# Fitting a minibinder to a ferredoxin-type domain

The surface this binder covers has two main parts: a loop with an exposed methionine, and a helix whose leucines and isoleucine lie among positively charged side chains. It belongs to a 2Fe-2S ferredoxin-type domain-containing protein from Alicyclobacillaceae. The 76-residue minibinder meets it mainly with its third and fourth helices.

Target sequence: MNKIRFEPHGKTVDVRTGVSLLAAARSAKVMLPSKCGGRGACTTCKVQVQSETPLPPLSRMEKHMLSDRMVADGFRLGCQCNVTGDAVVTIPEDPLRRTIRLQLEAARREKEENQ

Starting binder: SFKDRVRELIKRAKNPELRRILEDILLISPENKFERAERIYSKLYEFVERNPHLSEEDLEVLWEATDILMEIVHQQ

This is the structural model for those sequences.
């Protein structure tokens, strides 16, 4: 079993080697945002991984979707990257909820300026 | 239930396309909940991308709808 800690949620789960990070997130009751529903056709399941062990080689999809800089910074696609050891996985803010929040803030600011 | 919460959101929503997407949430059943919830989430994402000037009320409805979808996916 490998211990995976999800940030910023602070949740942990123990999973077998070979389980995808997306599946590990679901086991920890952490929603990993996915525009394509986990099919690997987009980059919304992007996570940043800090692992004690080397991560598996990039999948063909990851090579297409992630720049060399992003890979060097530890970014992987959660549906394509399997657990190899203990890791900390940082989930960025859900892109949809971030967009909603930014639009809300703009709408409220405009309302205050007109009053 | 989540369906009662969704019916309240549909009443609050001003945008007709948003209302139609929210109505899809009412069709979720235990048999299809993961696949349907993810598909509806994608529809909401595309809707928000196409509509950069939504009202505050519709944006609040969207926020609550994403909460409901996450709860559905995480229920056993």
């Amino acid at each position: 079993m490998n211990k995976i800690r999800f940030e910023p949620h602070g949740k942990t789960v123990d999973v077998r080697t070979g389980v995808s990070l997306l599946a590990a997130a679901r086991s920890a009751k952490v929603m990993l945002p996915s525009k394509c529903g986990g099919r690997g056709a987009c980059t919304t399941c992007k996570v940043q991984v800090q692992s004690e062990t080397p991560l598996p080689p990039l999948s063909r999809m990851e090579k297409h979707m992630l720049s060399d800089r992003m890979v060097a910074d530890g970014f992987r696609l959660g549906c394509q990257c399997n657990v190899t050891g203990d890791a900390v996985v940082t989930i960025p803010e859900d892109p949809l909820r971030r967009t909603i929040r930014l639009q809300l803030e703009a709408a409220r600011r405009e309302k205050e300026e007109n009053q | 239930s989540f369906k009662d919460r969704v019916r309240e959101l549909i009443k609050r929503a001003k945008n007709p396309e948003l209302r139609r997407i929210l109505e899809d949430i009412l069709l979720i059943s235990p048999e299809n909940k993961f696949e349907r919830a993810e598909r509806i989430y994608s529809k909401l994402y595309e809707f928000v991308e196409r509509n950069p000037h939504l009202s505050e009320e519709d944006l609040e409805v969207l926020w609550e709808a994403t909460d409901i979808l996450m709860e559905i996916v995480h229920q056993q």

Every structure and outcome here comes from prediction, with nothing measured in a lab. Each variant makes one or more swaps in the incumbent, the best design up to that point.

## Helix 3 and the middle of the interface

The first variant is F34Y+Y41H+M70Y. On helix 3, F34 has no lasting contact, while Y41 lies against the target's M31, D94 and L96 and hydrogen-bonds to D94. On helix 4, M70 touches target M31 and R97. With these swaps, the binder is predicted to hold the target more tightly, and it becomes the incumbent. H41 keeps the old contacts and adds target P33, Y70 hydrogen-bonds to target D94, and Y34 does so to target K29. Another donor for the aspartate plausibly helps, but no swap can be credited alone.

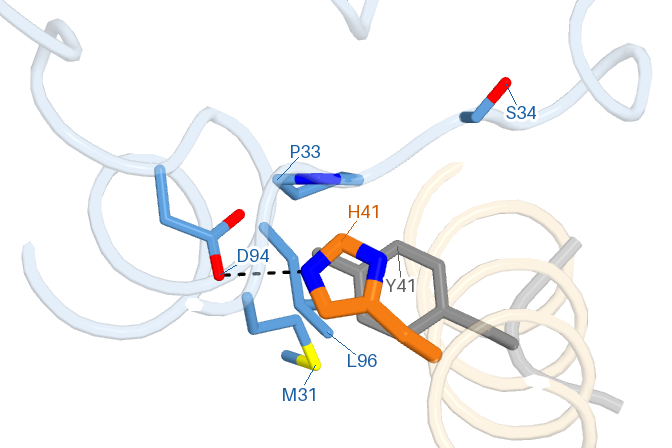
Y41H among target M31, P33, S34, D94 and L96, with the old side chain gray, the new one orange and target residues blue. These views use one predicted model apiece and draw its polar contacts as dashes; the text counts only contacts that most of the models share.

H41F replaces the histidine that touches target M31, P33, D94 and L96 with a nonpolar ring. This variant's predicted affinity is lower than the incumbent's. F41 reaches only target M31 and L96, and binder Y70 no longer rests against target D94. Phenylalanine cannot donate a hydrogen bond to that aspartate, which likely explains part of the loss.

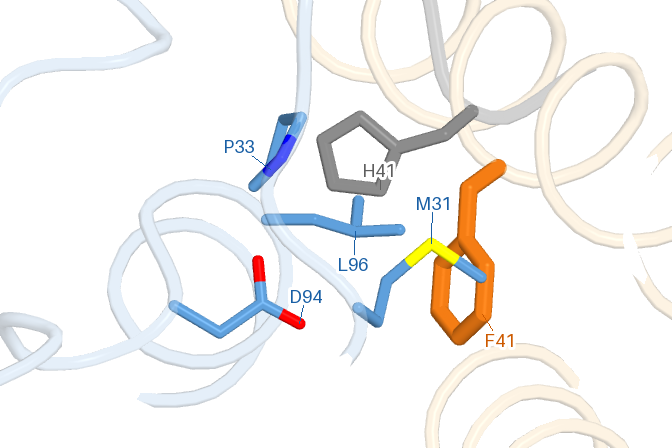
H41F beside target M31, P33, D94 and L96.

H41M trades the same histidine, with its bond to target D94, for a flexible hydrophobic chain. If tested, it is expected to come out behind the incumbent. M41 touches just target L96. The site seems to prefer a side chain that both fits against the loop and offers a polar partner, so H41 stays.

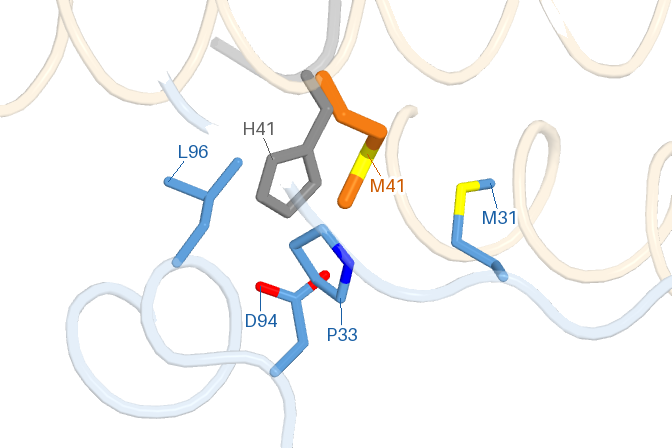
H41M beside target M31, P33, D94 and L96.

L44R+Y45W moves a turn along helix 3, where L44 grazes target L96 and Y45 rests on target P95 and L96. What the pair produces is weaker predicted binding. R44 settles against target L96 and W45 adds target T99, but binder V48 loses T99 and H41 no longer nestles against target D94. The larger side chains may shift their neighbors, though either swap could be responsible.

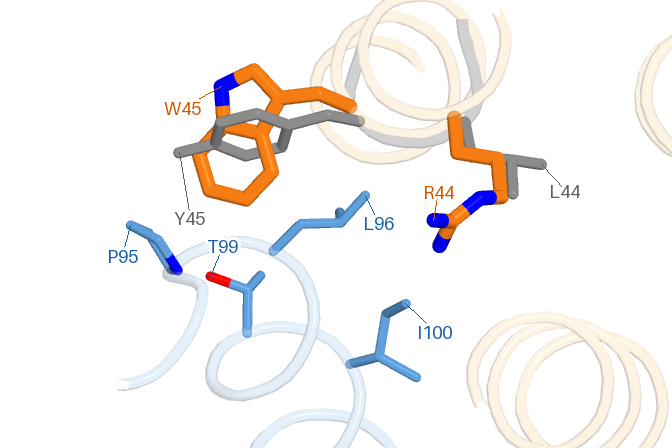
L44R+Y45W with target P95, L96, T99 and I100, the old binder overlaid on the new pose.

L44F changes only the leucine at the edge of target L96. It probably leaves the binder holding on just as tightly, according to the prediction, and is not kept. F44 makes fuller contact with target L96, while binder T66 loses both that leucine and its hydrogen bond to target R97. Gains and losses may simply cancel.

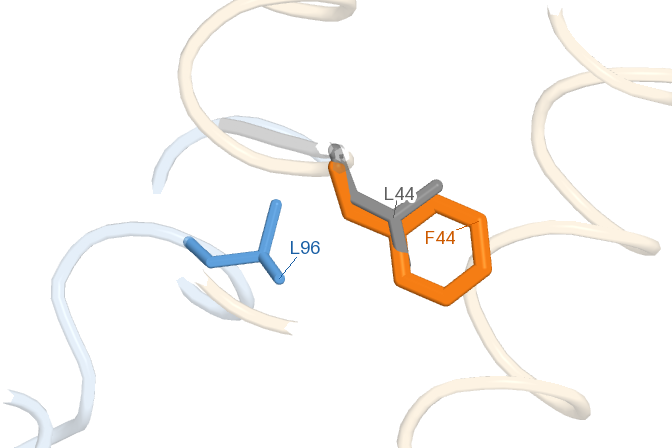
L44F next to target L96.

## Helix 4 and its tip

L62F enlarges a helix 4 leucine that sits against target I100. On this binder, the swap is predicted to loosen binding greatly. The complex cannot be modelled reliably, so there are no new contacts to read. One possibility is that a rigid ring does not fit where the binder and target helices meet.

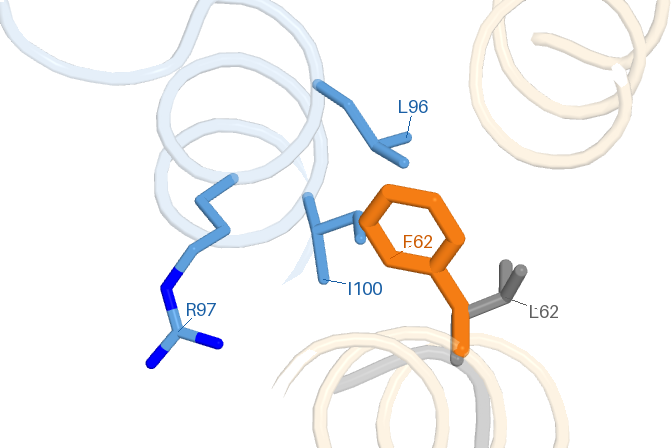
L62F overlaid on the earlier design's pose, with target L96, R97 and I100.

H74E sits near the tip of helix 4, where the histidine touches target V30 and its backbone hydrogen-bonds to target K11. Computed affinity is far higher than the incumbent's, and this variant takes over. E74 keeps those contacts, lies against target M31, and hydrogen-bonds to target H9 and the M31 backbone. A carboxylate is a good acceptor for an exposed backbone NH, so it likely pins the helix tip to the loop. The bonds from binder Y34 to target K29 and binder T66 to target R97 disappear, suggesting that neither is essential.

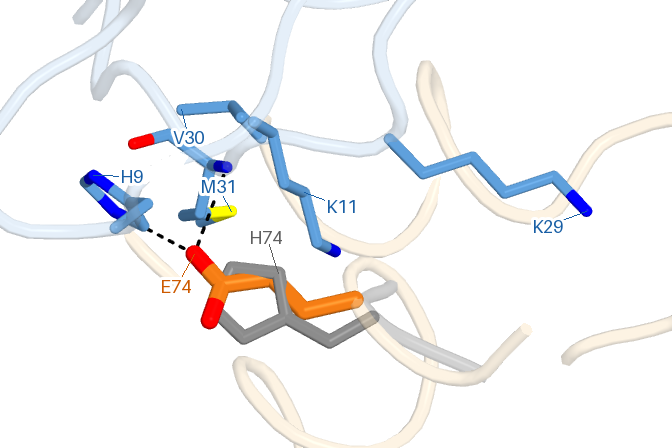
H74E among target H9, K11, K29, V30 and M31.

N51H+V73E alters a binder loop residue whose backbone bonds to target Q103, and a helix 4 valine that touches target M31. In a test, the pair is expected to finish far behind the incumbent. H51 keeps the backbone bond, but E73 finds no stable partner, and neighboring E74 loses target V30 and its bond to the M31 backbone. A charge facing the greasy methionine is the likelier culprit, although the swaps are not separated.

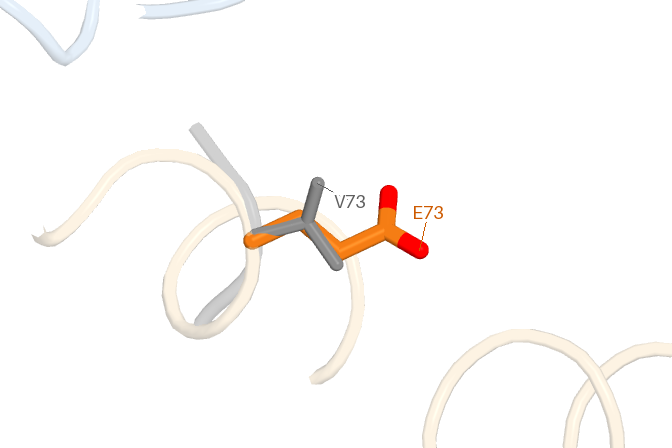
V73E with the old binder overlaid on the new pose and no target residue near enough to draw.

N51T+L62S+E74Q changes the residues that meet target Q103, target I100 and the patch around target H9 and M31, respectively. What this trio produces is weaker modelled binding. S62 still touches target I100, but T51 only brushes target Q103, and Q74 merely skims target H9, K11 and K29. Losing the glutamate's hydrogen bonds is a plausible cause, as is serine's smaller hydrophobic surface.

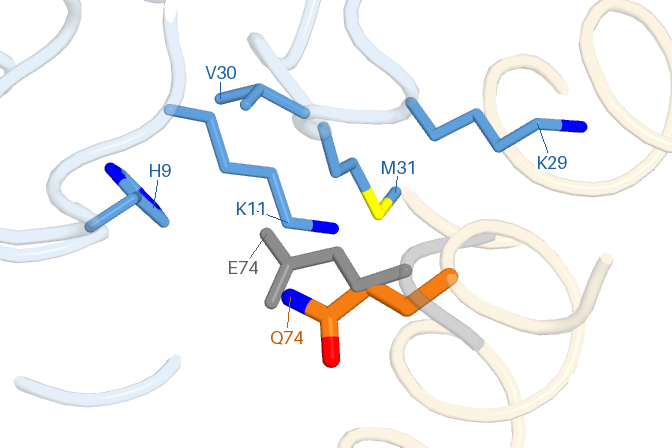
E74Q among target H9, K11, K29, V30 and M31.

## The charged rim and the rings inside it

E38W replaces a helix 3 glutamate that forms a salt bridge with target R26. The prediction is that it probably leaves the binder less tightly attached. W38 lies against target R26 and M31 and bonds to the backbone of target L32, while binder E74 stops packing against target V30 and M31. The new contacts apparently do not repay the lost charge pair and the disturbance at the helix tip.

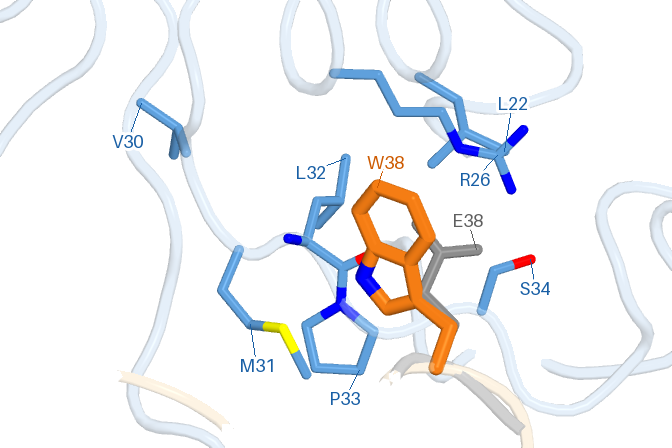
E38W with target R26, M31, L32 and their neighbors.

W63D+D67Q acts on helix 4, where W63 covers target R97 and I100 and D67 forms a salt bridge with that arginine. With both swaps, the binder is predicted to bind much like the incumbent, which stays. D63 still touches target I100, and Q67 hydrogen-bonds to target R97. The large ring looks dispensable, though moving the negative charge from 67 to 63 could hide offsetting effects.

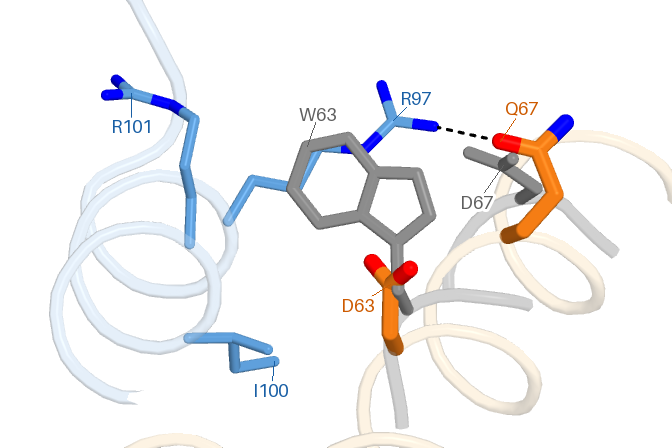
W63D+D67Q with target R97, I100 and R101.

In Y45A+Y70M+Q76N, the outgoing Y45 touches target T44, P95 and L96, and Y70 touches target M31, D94 and R97. The backbone of the binder's terminal Q76 bonds to target K29. Predicted affinity is far lower than the incumbent's. A45 retains only target L96, M70 loses the hydrogen bond to target D94, and N76 has no lasting contact. Removing both tyrosines probably hollows out the interface, but each swap's share is unknown.

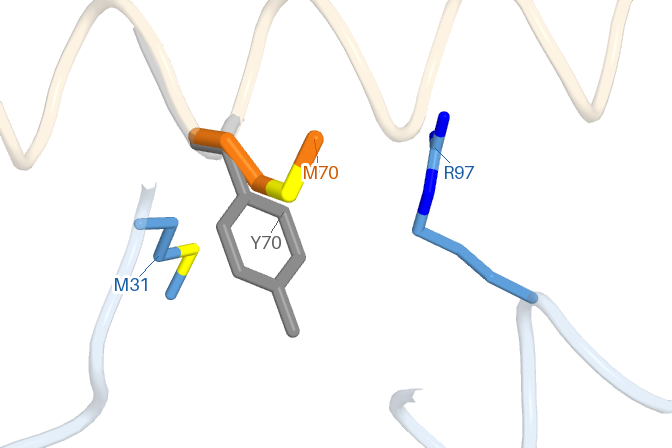
Y70M with target M31 and R97, the old binder overlaid on the new pose.

Y34D+E56F changes a tyrosine that now only grazes target R26 and K29, and a helix 4 glutamate that touches target L104 and pairs with target R108 and K111. If tested, it is predicted to trail the incumbent. D34 hardly reaches target R26, and F56 keeps only target L104. Binder E60 also loses its salt bridge to target R108. This basic end of the target helix seems to want acidic partners.

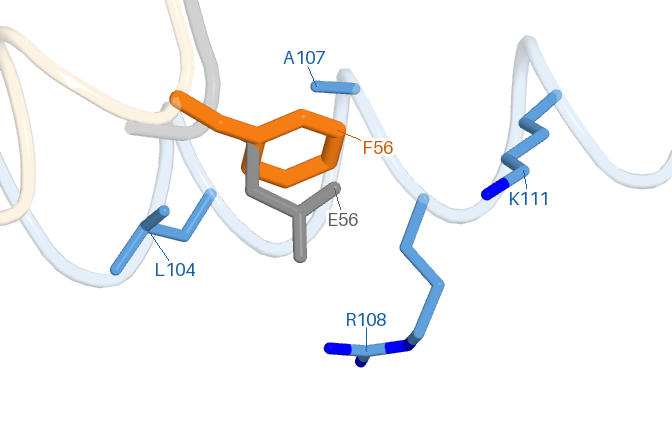
E56F with target L104, A107, R108 and K111.

H41Q+E56I swaps that same salt-bridging glutamate along with the histidine among target M31, P33, D94 and L96. What results is much weaker predicted binding. Q41 still bonds to target D94 but loses P33 and L96, while I56 touches target A107, R108 and K111 without any charge pairing. Binder E74 also loses its bond to the target backbone. A hydrogen bond alone may not be enough at 41, though the missing salt bridges could matter as much.

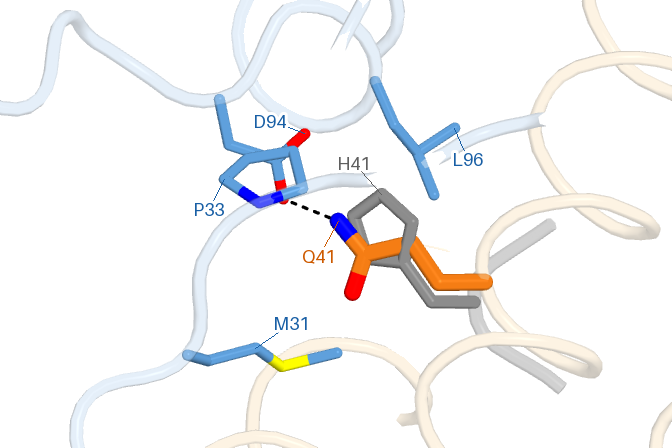
H41Q beside target M31, P33, D94 and L96.

## Around the target's arginines and methionine

E35D+W63Q shortens a helix 3 glutamate with no regular target partner and replaces the tryptophan over target R97 and I100. By the computation, this probably leaves the binder more tightly bound, and it becomes the incumbent. D35 forms a salt bridge with target R26, while Q63 only brushes target I100 and L104. The new charge pair is an appealing explanation, but shedding the bulky ring may also contribute.

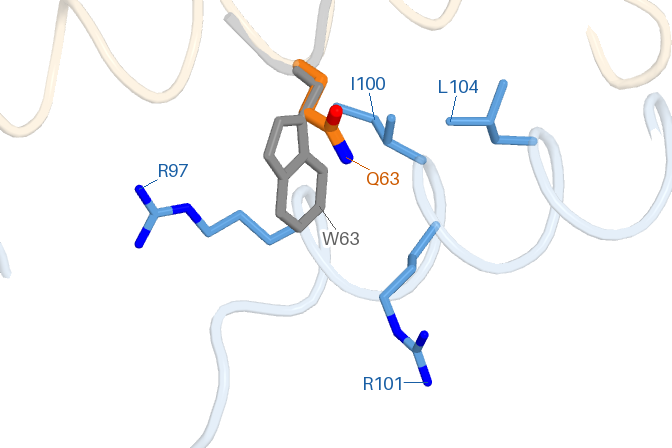
W63Q with target R97, I100, R101 and L104.

T66V+V73A changes two helix 4 residues, the threonine against target L96 and R97 and the valine against target M31. On this binder, the pair is predicted to tighten binding, and it is carried forward. Both positions keep their partners, so their contacts alone do not explain the gain. Elsewhere, binder Y34 settles onto target V30 and M31 and bonds to the V30 backbone, while binder E38 loses its salt bridge to target R26. Valine may suit the nearby leucine better, and alanine may let the loop sit closer.

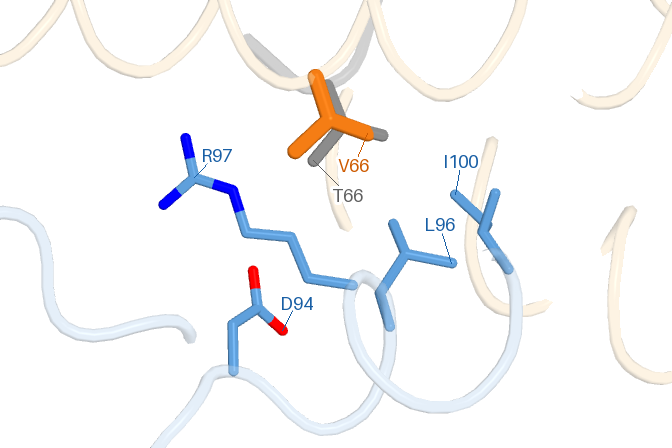
T66V with target D94, L96, R97 and I100.

## The whole interface

The best design carries F34Y+E35D+Y41H+W63Q+T66V+M70Y+V73A+H74E. It is predicted to bind far better than the start, and its interface is modelled with confidence.

Final binder: SFKDRVRELIKRAKNPELRRILEDILLISPENKYDRAERIHSKLYEFVERNPHLSEEDLEVLQEAVDILYEIAEQQ

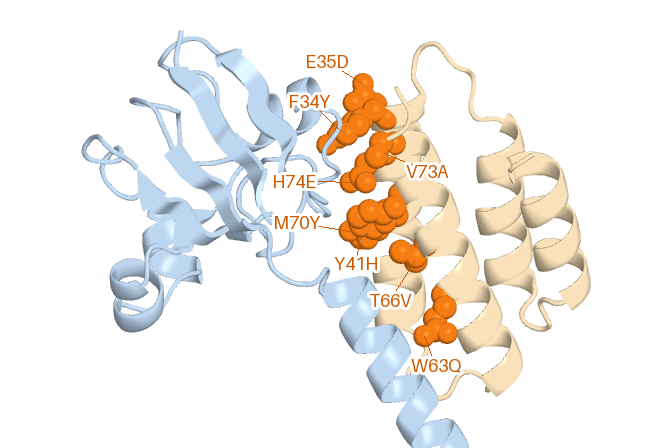
The final complex, with the target pale blue, the binder pale orange and side chains that differ from the start as orange spheres.

The predictions favor polar rings in the middle of this interface. Binder H41 and Y70 both lie against target M31 and hydrogen-bond to target D94, while binder Y45 covers target P95 and L96. At the tip of helix 4, they favor a glutamate at 74 that reaches the backbone of target M31, the clearest gain from any single swap.

Beside these, modest nonpolar side chains fare well: binder L62 on target I100, V66 on target L96 and A73 on target M31. The basic rim is best matched with acids, with binder E56 and E60 facing target R108 and D35 facing target R26, though this evidence comes from combined swaps. Binder position 63 does not appear to need a large ring.

The predictions argue against purely hydrophobic replacements at binder position 41, phenylalanine at 62 and tryptophan at 38. Less directly, they also discourage a negative charge at 73, a hydrophobic residue at 56, and stripping away the tyrosines at 45 and 70. On this surface, they reward well-placed hydrogen bonds and matched charges more than added bulk.